# Designing a minibinder for a Flavobacteriales DUF4304 protein

The target is a DUF4304 domain-containing protein from Flavobacteriales, and the sequence shown may be only one domain of it.

Target sequence: MSKFFKTNRKRKVKGILSTEQLKRIKKVFPEIKVLKSGWDNFEIIVQIQPTAISELYDVKVVYMENKWVKIFVVNKTLEIAKSRTKLPHVYDCQKQQLCLYSPSKKEWNAHNYIIDTIIPWISEWLYYYELWLPEGKWFGGGHNEYPNENKTNILINEEYKI

Its site includes a loop running from Gln49 to Glu55, nearby Tyr57 and Glu79, and a helical stretch from Tyr127 to Leu133 that leads into a loop bearing Pro134, Glu135, Lys137 and Phe139. The binder is a helical miniprotein of 73 residues.

Starting design: NMASVKELFSEALLSYKGKDKEELRKALREILRSGGDESIYKNLLSKMDDPEARELLEKAYKALKKYVKAKAQ

A model of the two together, with the target as the first chain:
């Protein structure tokens, strides 16, 4: 009996590896810009266009395996609706760090593929941002226009801490 | 509602078969972003030569103005 295939102890399933996360993203966006990558982290820029009339947005995704996902709109200062003084649904207005809305209201964890969750959620945020511009009204999910700066976009499941 | 107007703007762009698609995209975006500012619309229309693009821009602008007028009442 091979020991490395059949042990008697239970194994905790580690979440999706950073390298697998990035591989799946590259499959959909083969032309992404990779700023950094390691065995447990990456920093990329992906271009997202939420609708046919939208701009192409450069979105920086900073991922540390089992710790955080941070999302920034980069290379452009987002306009602020004329009736407002700050961007809606951000952790940091100056850095343009987005506070994403999960459609299921379930927080993200490392069992989720970034390409199937975070990326669509970024596109949805940008869609509602564009609807917000003419009137200063947020039509998307959530009611907190000034998110708590201590919040993150990721929960670390205790089973996947190392 | 504004989401429906934005969808009409996207549909207008996608239906366009002429060569000025990027020009039309930028015009539609700027009009929507402004909330239907008339001077912005007139300026953009004055720079647009293709009759199909002009017609689509005009239809989109009218739809936005109808929404804005209904909201004000």
């Amino acid at each position: 009996m091979s020991k490395f295939f059949k042990t008697n102890r239970k194994r905790k399933v580690k979440g999706i590896l950073s390298t697998e996360q990035l591989k799946r993203i590259k499959k959909v966006f083969p032309e992404i810009k990779v700023l950094k990558s390691g065995w447990d982290n990456f920093e990329i820029i992906v271009q997202i266009q939420p609708t046919a009339i939208s701009e192409l947005y450069d979105v920086k995704v900073v991922y540390m395996e089992n710790k955080w996902v941070k999302i920034f709109v980069v290379n452009k200062t987002l306009e602020i609706a004329k009736s407002r003084t700050k961007l809606p649904h951000v952790y940091d207005c100056q850095k343009q760090q987005l506070c994403l809305y999960s459609p299921s209201k379930k927080e993200w964890n490392a069992h989720n593929y970034i390409i199937d969750t975070i990326i669509p959620w970024i596109s949805e945020w940008l869609y509602y941002y564009e609807l917000w511009l003419p009137e200063g009204k947020w039509f998307g999910g959530g009611h907190n226009e000034y998110p708590n700066e201590n919040k993150t976009n990721i929960l670390i499941n205790e089973e996947y801490k190392i | 509602n504004m989401a429906s107007v934005k969808e009409l703007f996207s549909e207008a762009l996608l239906s366009y078969k002429g060569k000025d698609k990027e020009e039309l995209r930028k015009a539609l975006r700027e009009i929507l972003r402004s909330g239907g500012d008339e001077s912005i619309y007139k300026n953009l229309l004055s720079k647009m030569d293709d009759p199909e693009a002009r017609e689509l821009l005009e239809k989109a602008y009218k739809a936005l103005k109808k929404y804005v007028k209904a909201k004000a009442q």

All structures and all effects of sequence changes described here are computational predictions, not measurements.

## The binder's helix 1

Trial 1 changes alanine 3 to histidine and leucine 13 to valine, and the design ranks worse than the start. His3 gains a hydrogen bond to target Tyr127, but the shorter Val13 keeps only target Ala52 and loses Ile53. Binder Met2 and Tyr67 also lose contacts around target Glu135. Either substitution could be responsible.

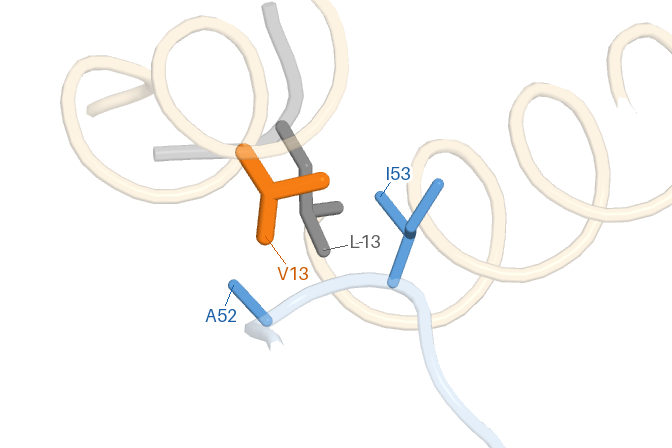
Leucine 13 to valine beside target Ala52 and Ile53, with the old side chain gray, the new one orange and target residues blue. Here and below, any dashes link polar atoms that lie close in one sampled model; the text follows the consensus of the predictions, so the two can differ.

In trial 2, serine 10 to isoleucine gives a better predicted binder and becomes the current lead. The serine only grazes the target loop, whereas isoleucine packs against its Thr51 and Ile53. Covering this surface with a branched, nonpolar side chain apparently outweighs the packing lost at binder Leu14, Arg25 and Leu28.

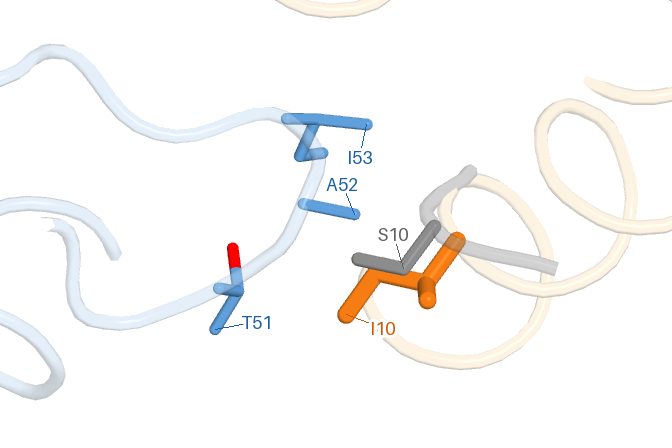
Serine 10 to isoleucine, with target Thr51, Ala52 and Ile53.

Trial 3 combines lysine 6 to isoleucine with isoleucine 10 to glutamine, and predicted affinity decreases sharply. Ile6 keeps the lysine's packing partners but cannot form its salt bridge to target Glu130. Gln10 trades packing on target Thr51 and Ile53 for contact with Ala52, including a backbone hydrogen bond. Undoing the nonpolar contact at position 10 is a plausible cost, though the two effects cannot be separated.

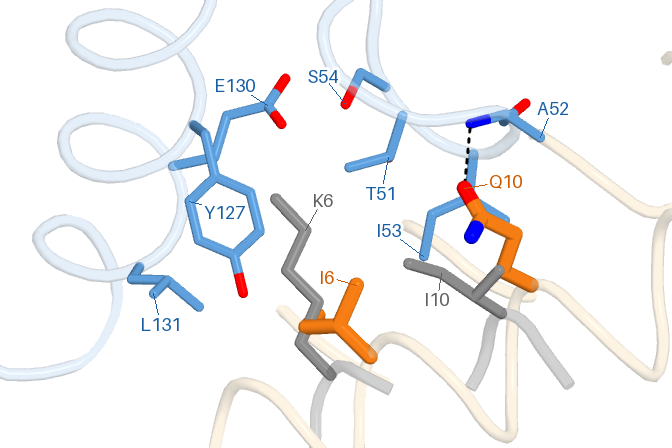
Lysine 6 to isoleucine and isoleucine 10 to glutamine, with target Thr51 to Ser54, Tyr127, Glu130 and Leu131.

Alanine 3 to proline, in trial 4, is predicted to be tolerated, with no real gain, so the lead stays. Proline rests on target Leu131 and Phe139, where alanine has little contact. A helix's first turn often accommodates proline, which may explain why it does no harm.

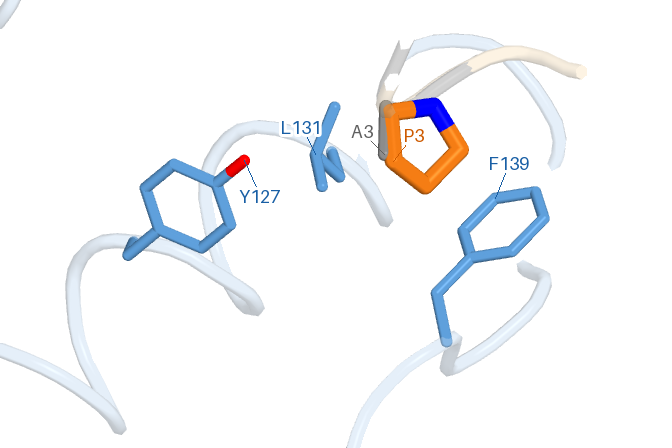
Alanine 3 to proline, with target Tyr127, Leu131 and Phe139.

## Helix 2 and the edges of the site

Trial 5 changes phenylalanine 9 to proline and arginine 33 to alanine. The pair ranks far worse, and the binder cannot be placed reliably on the target. In the lead, Arg33 forms salt bridges with target Glu55 and Glu79 and lies against Leu133. Alanine lacks that charge and reach, while a proline well inside helix 1 could distort it, so both are suspects.

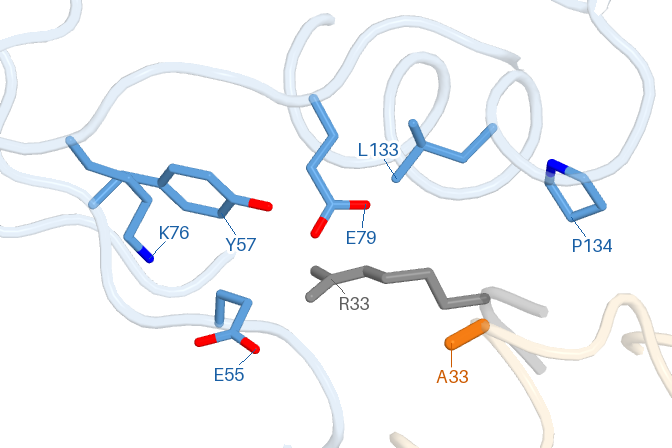
Arginine 33 to alanine, with target residues including Glu55, Glu79 and Leu133.

Predicted binding is much weaker in trial 6, arginine 25 to isoleucine. The arginine hydrogen-bonds to the backbone of target Ala52, while isoleucine only brushes Ala52 and Ile53. The exposed loop backbone seems to favor a long side chain that can donate hydrogen bonds.

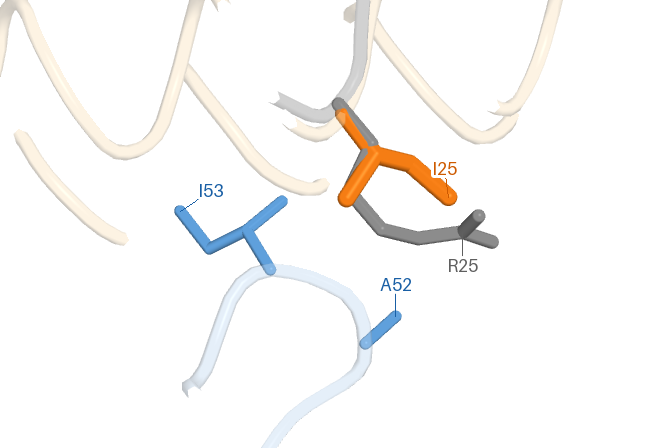
Arginine 25 to isoleucine, with target Ala52 and Ile53.

Trial 7 pairs arginine 25 to glutamate with methionine 48 to isoleucine and is a far poorer predicted binder. Glu25 packs on the target loop and hydrogen-bonds to its Gln49, but the bond to the Ala52 backbone disappears, as does binder Arg29's bond to the Ile53 backbone. Neither residue at binder position 48 holds contact with the target. That points toward position 25, although an effect of Ile48 on the fold remains possible.

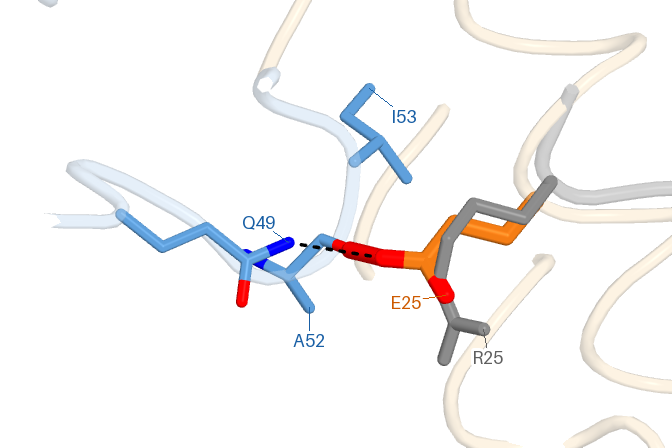
Arginine 25 to glutamate, with target Gln49, Ala52 and Ile53.

Methionine 2 to isoleucine, in trial 8, leaves the ranking essentially unchanged and is not kept. Isoleucine still lies on target Leu131 and Phe139 but no longer reaches Pro134 or Glu135, suggesting that those contacts from the tip of helix 1 are dispensable.

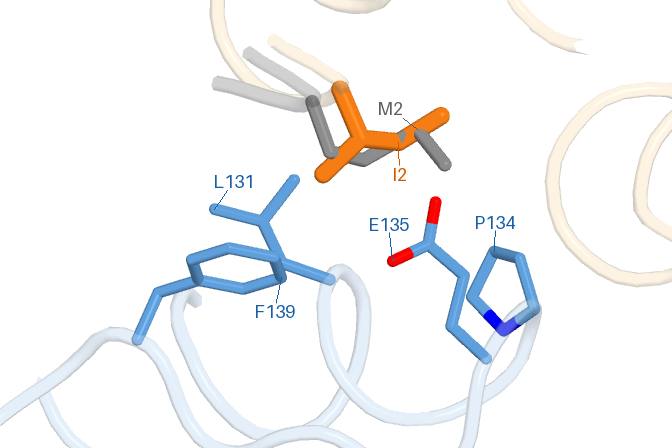
Methionine 2 to isoleucine, with target Leu131, Pro134, Glu135 and Phe139.

In trial 9, glycine 35 to arginine makes little difference to predicted affinity, and the lead is unchanged. From a binder loop, the arginine packs on target Pro134 and forms a salt bridge with Glu135. Exposed salt bridges often yield little once the cost of displacing water is paid, which may be the case here.

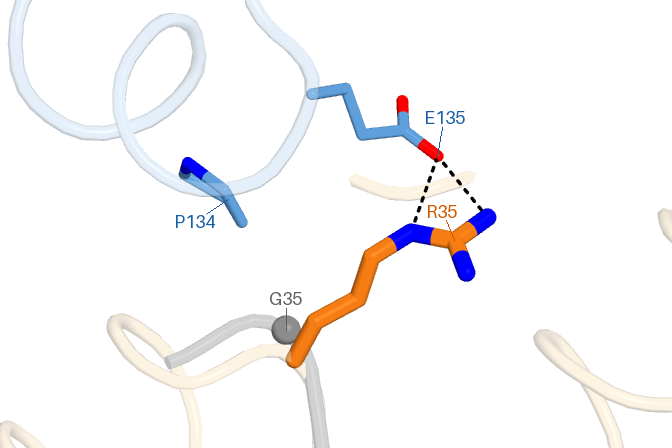
Glycine 35 to arginine, with target Pro134 and Glu135.

Trial 10, arginine 25 to tyrosine, is predicted to be severely damaging, and the complex has no dependable modelled arrangement. There are no new contacts to interpret, but a rigid, neutral ring probably cannot reproduce arginine's flexible approach to the backbone of target Ala52.

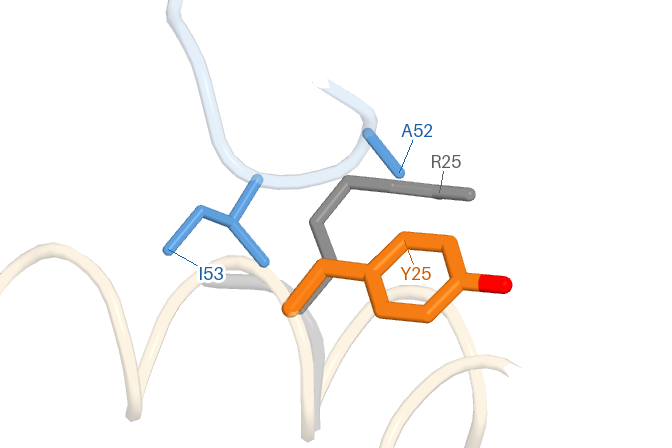
Arginine 25 to tyrosine, laid onto the earlier design's pose beside target Ala52 and Ile53.

## Helix 4, the target loop and the site's glutamates

With tyrosine 67 to lysine, in trial 11, predicted affinity decreases. The tyrosine in helix 4 packs on target Glu135 and hydrogen-bonds to it. Lysine, despite its complementary charge, makes no lasting contact with the target, so the ring may be better placed to cover this edge.

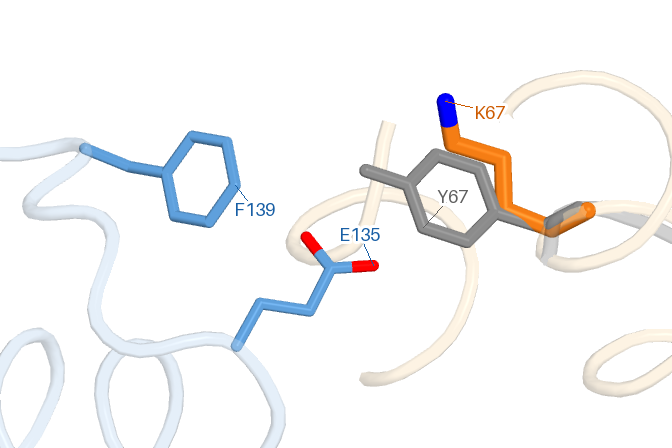
Tyrosine 67 to lysine, with target Glu135 and Phe139.

Trial 12, phenylalanine 9 to glutamine, ranks far worse and leaves the binder's placement uncertain. In the current lead Phe9 scarcely meets target Ile53, so direct contacts do not explain the loss. The ring may instead support the binder's own helical packing.

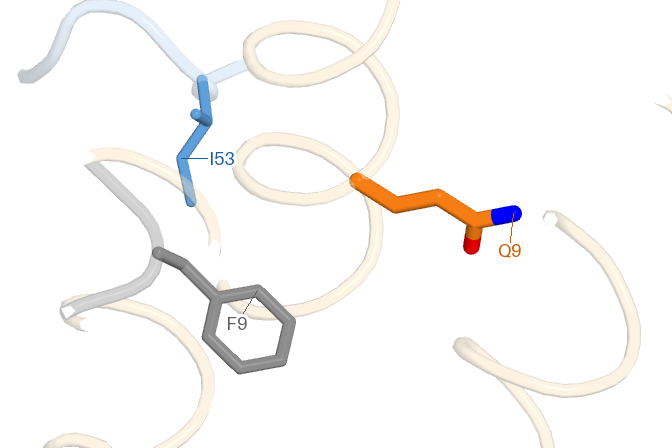
Phenylalanine 9 to glutamine, laid onto the earlier design's pose near target Ile53.

Trial 13 makes two substitutions, isoleucine 10 to methionine and tyrosine 67 to arginine, and predicted binding is much weaker. Met10 still packs on target Thr51 and Ile53, and Arg67 replaces the tyrosine's packing and hydrogen bond with a salt bridge to target Glu135. These contacts do not account for so large a drop. Both new side chains are more flexible, which could contribute.

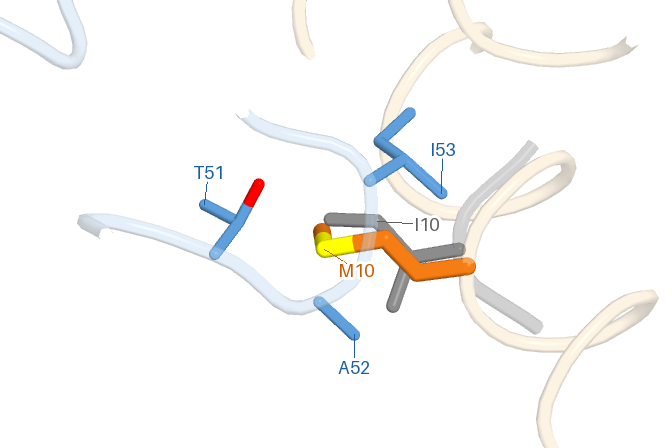
Isoleucine 10 to methionine, with target Thr51, Ala52 and Ile53.

Phenylalanine 9 to methionine with arginine 33 to asparagine, in trial 14, gives a much poorer predicted binder. Met9 packs on target Ile53, but the short, neutral Asn33 loses the salt bridges to target Glu55 and Glu79 and the packing on Leu133. Binder Arg25 and Arg29 also change their hold on the loop backbone. Losing Arg33 is a likely cause, but trial 12 shows that position 9 is sensitive too.

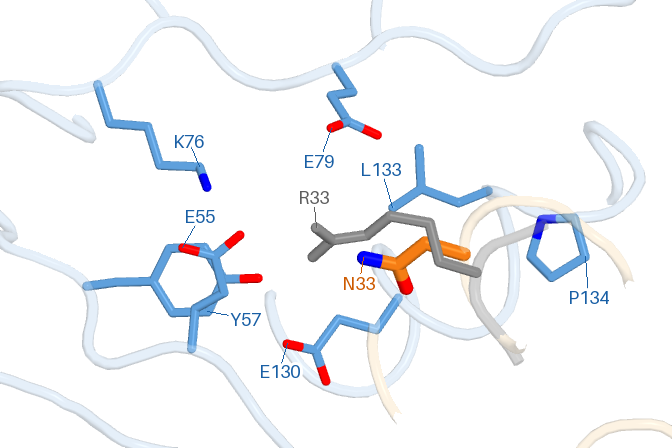
Arginine 33 to asparagine, with target residues including Glu55, Glu79, Glu130 and Leu133.

In trial 15, lysine 71 to tyrosine ranks worse. The lysine forms a salt bridge with target Glu135 while sitting near the like charge of target Lys137. Tyrosine makes no sustained contact, which suggests that the attraction is worth more than the repulsion costs.

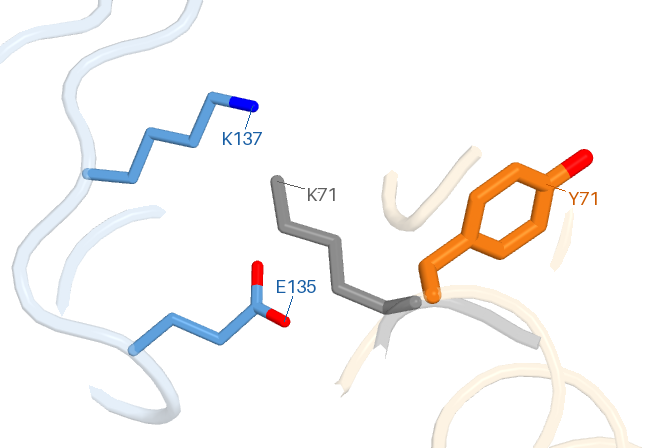
Lysine 71 to tyrosine, with target Glu135 and Lys137.

Trial 16 changes arginine 29 to aspartate and arginine 33 to glutamate. Predicted affinity falls steeply, and no trustworthy complex emerges. In the lead, Arg29 hydrogen-bonds to the backbone of target Ile53 and lies against Glu55, while Arg33 pairs with Glu55 and Glu79. Placing two acids opposite these target glutamates probably turns attraction into repulsion.

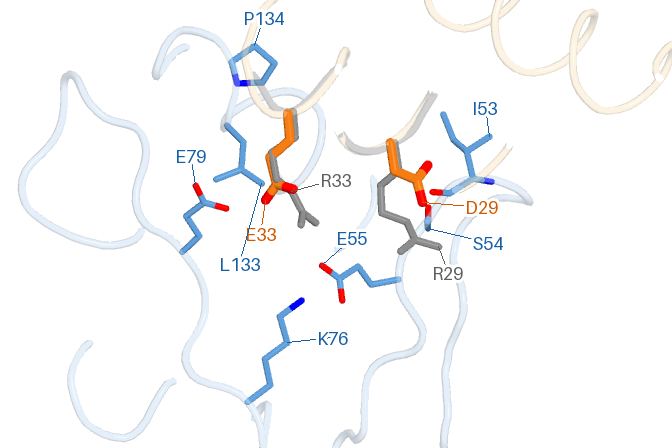
Arginine 29 to aspartate and arginine 33 to glutamate, laid onto the earlier design's pose near target Ile53, Glu55 and Glu79.

## The surface around target Leu131

Leucine 32 to phenylalanine, in trial 17, is predicted to be advantageous and becomes the current lead. Leucine hardly reaches target Ile53 and Pro134, whereas the larger ring packs on Leu131 and Pro134, apparently filling a nonpolar gap. Binder Met2 and Lys6 each give up some packing. Tyr67 loses its hydrogen bond to target Glu135, so that bond is not essential.

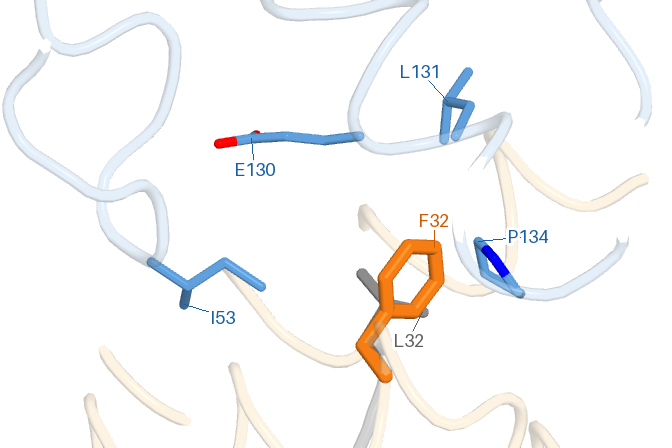
Leucine 32 to phenylalanine, with target Ile53, Glu130, Leu131 and Pro134.

Trial 18 combines lysine 6 to tyrosine with valine 68 to lysine. Predicted binding is stronger, and both substitutions are carried forward. Tyr6 gives up the salt bridge to target Glu130, but hydrogen-bonds to Thr51 and packs on Thr51, Ile53, Tyr127, Glu130 and Leu131, joining the target's loop and helix. Binder Arg25 shifts its backbone bonding from target Ala52 to Ile53 and Ser54. Lys68 only skims target Pro134 and Glu135, so Tyr6 is the likelier contributor, though neither is tested alone.

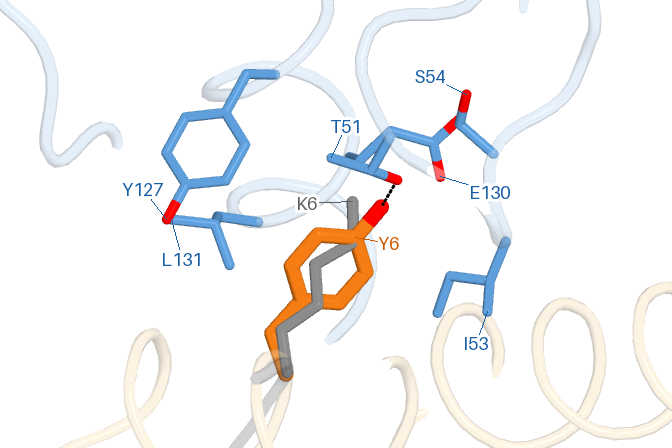
Lysine 6 to tyrosine, with target Thr51, Ile53, Ser54, Tyr127, Glu130 and Leu131.

## The complete interface

The design from trial 18 is the best overall, ranking far better than the start with a confidently predicted interface. It carries Tyr6, Ile10, Phe32 and Lys68.

Final design: NMASVYELFIEALLSYKGKDKEELRKALREIFRSGGDESIYKNLLSKMDDPEARELLEKAYKALKKYKKAKAQ

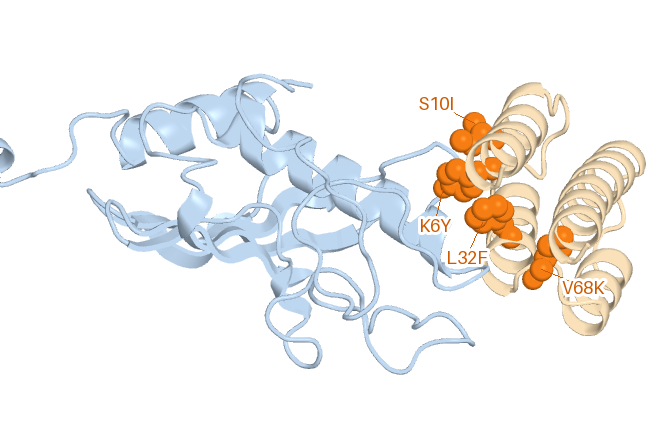
The whole final complex, with the target pale blue, the binder pale orange and side chains that differ from the start as orange spheres.

The predictions favor nonpolar coverage of target Thr51, Ala52, Ile53, Leu131 and Pro134. That means a branched side chain at binder position 10, an aromatic ring at 32 and probably a tyrosine at 6, with Leu13 and Leu14 lying along the loop. Phe9 is worth preserving despite its limited contact.

Around this patch, they favor long, positive side chains. Binder Arg25 bonds to the target loop's backbone, and in the final model Arg25, Arg29 and Arg33 between them pair with target Glu55, Glu79 and Glu130. At target Glu135, lysine is preferred to tyrosine at binder position 71, and tyrosine to lysine at 67.

The predictions argue against replacing Arg25 or Phe9, and against short or acidic residues facing the target's glutamates, although positions 29 and 33 are only changed in combinations. Binder positions 2, 3 and 35 accept the substitutions tried there singly, but new contacts at these margins bring no predicted gain.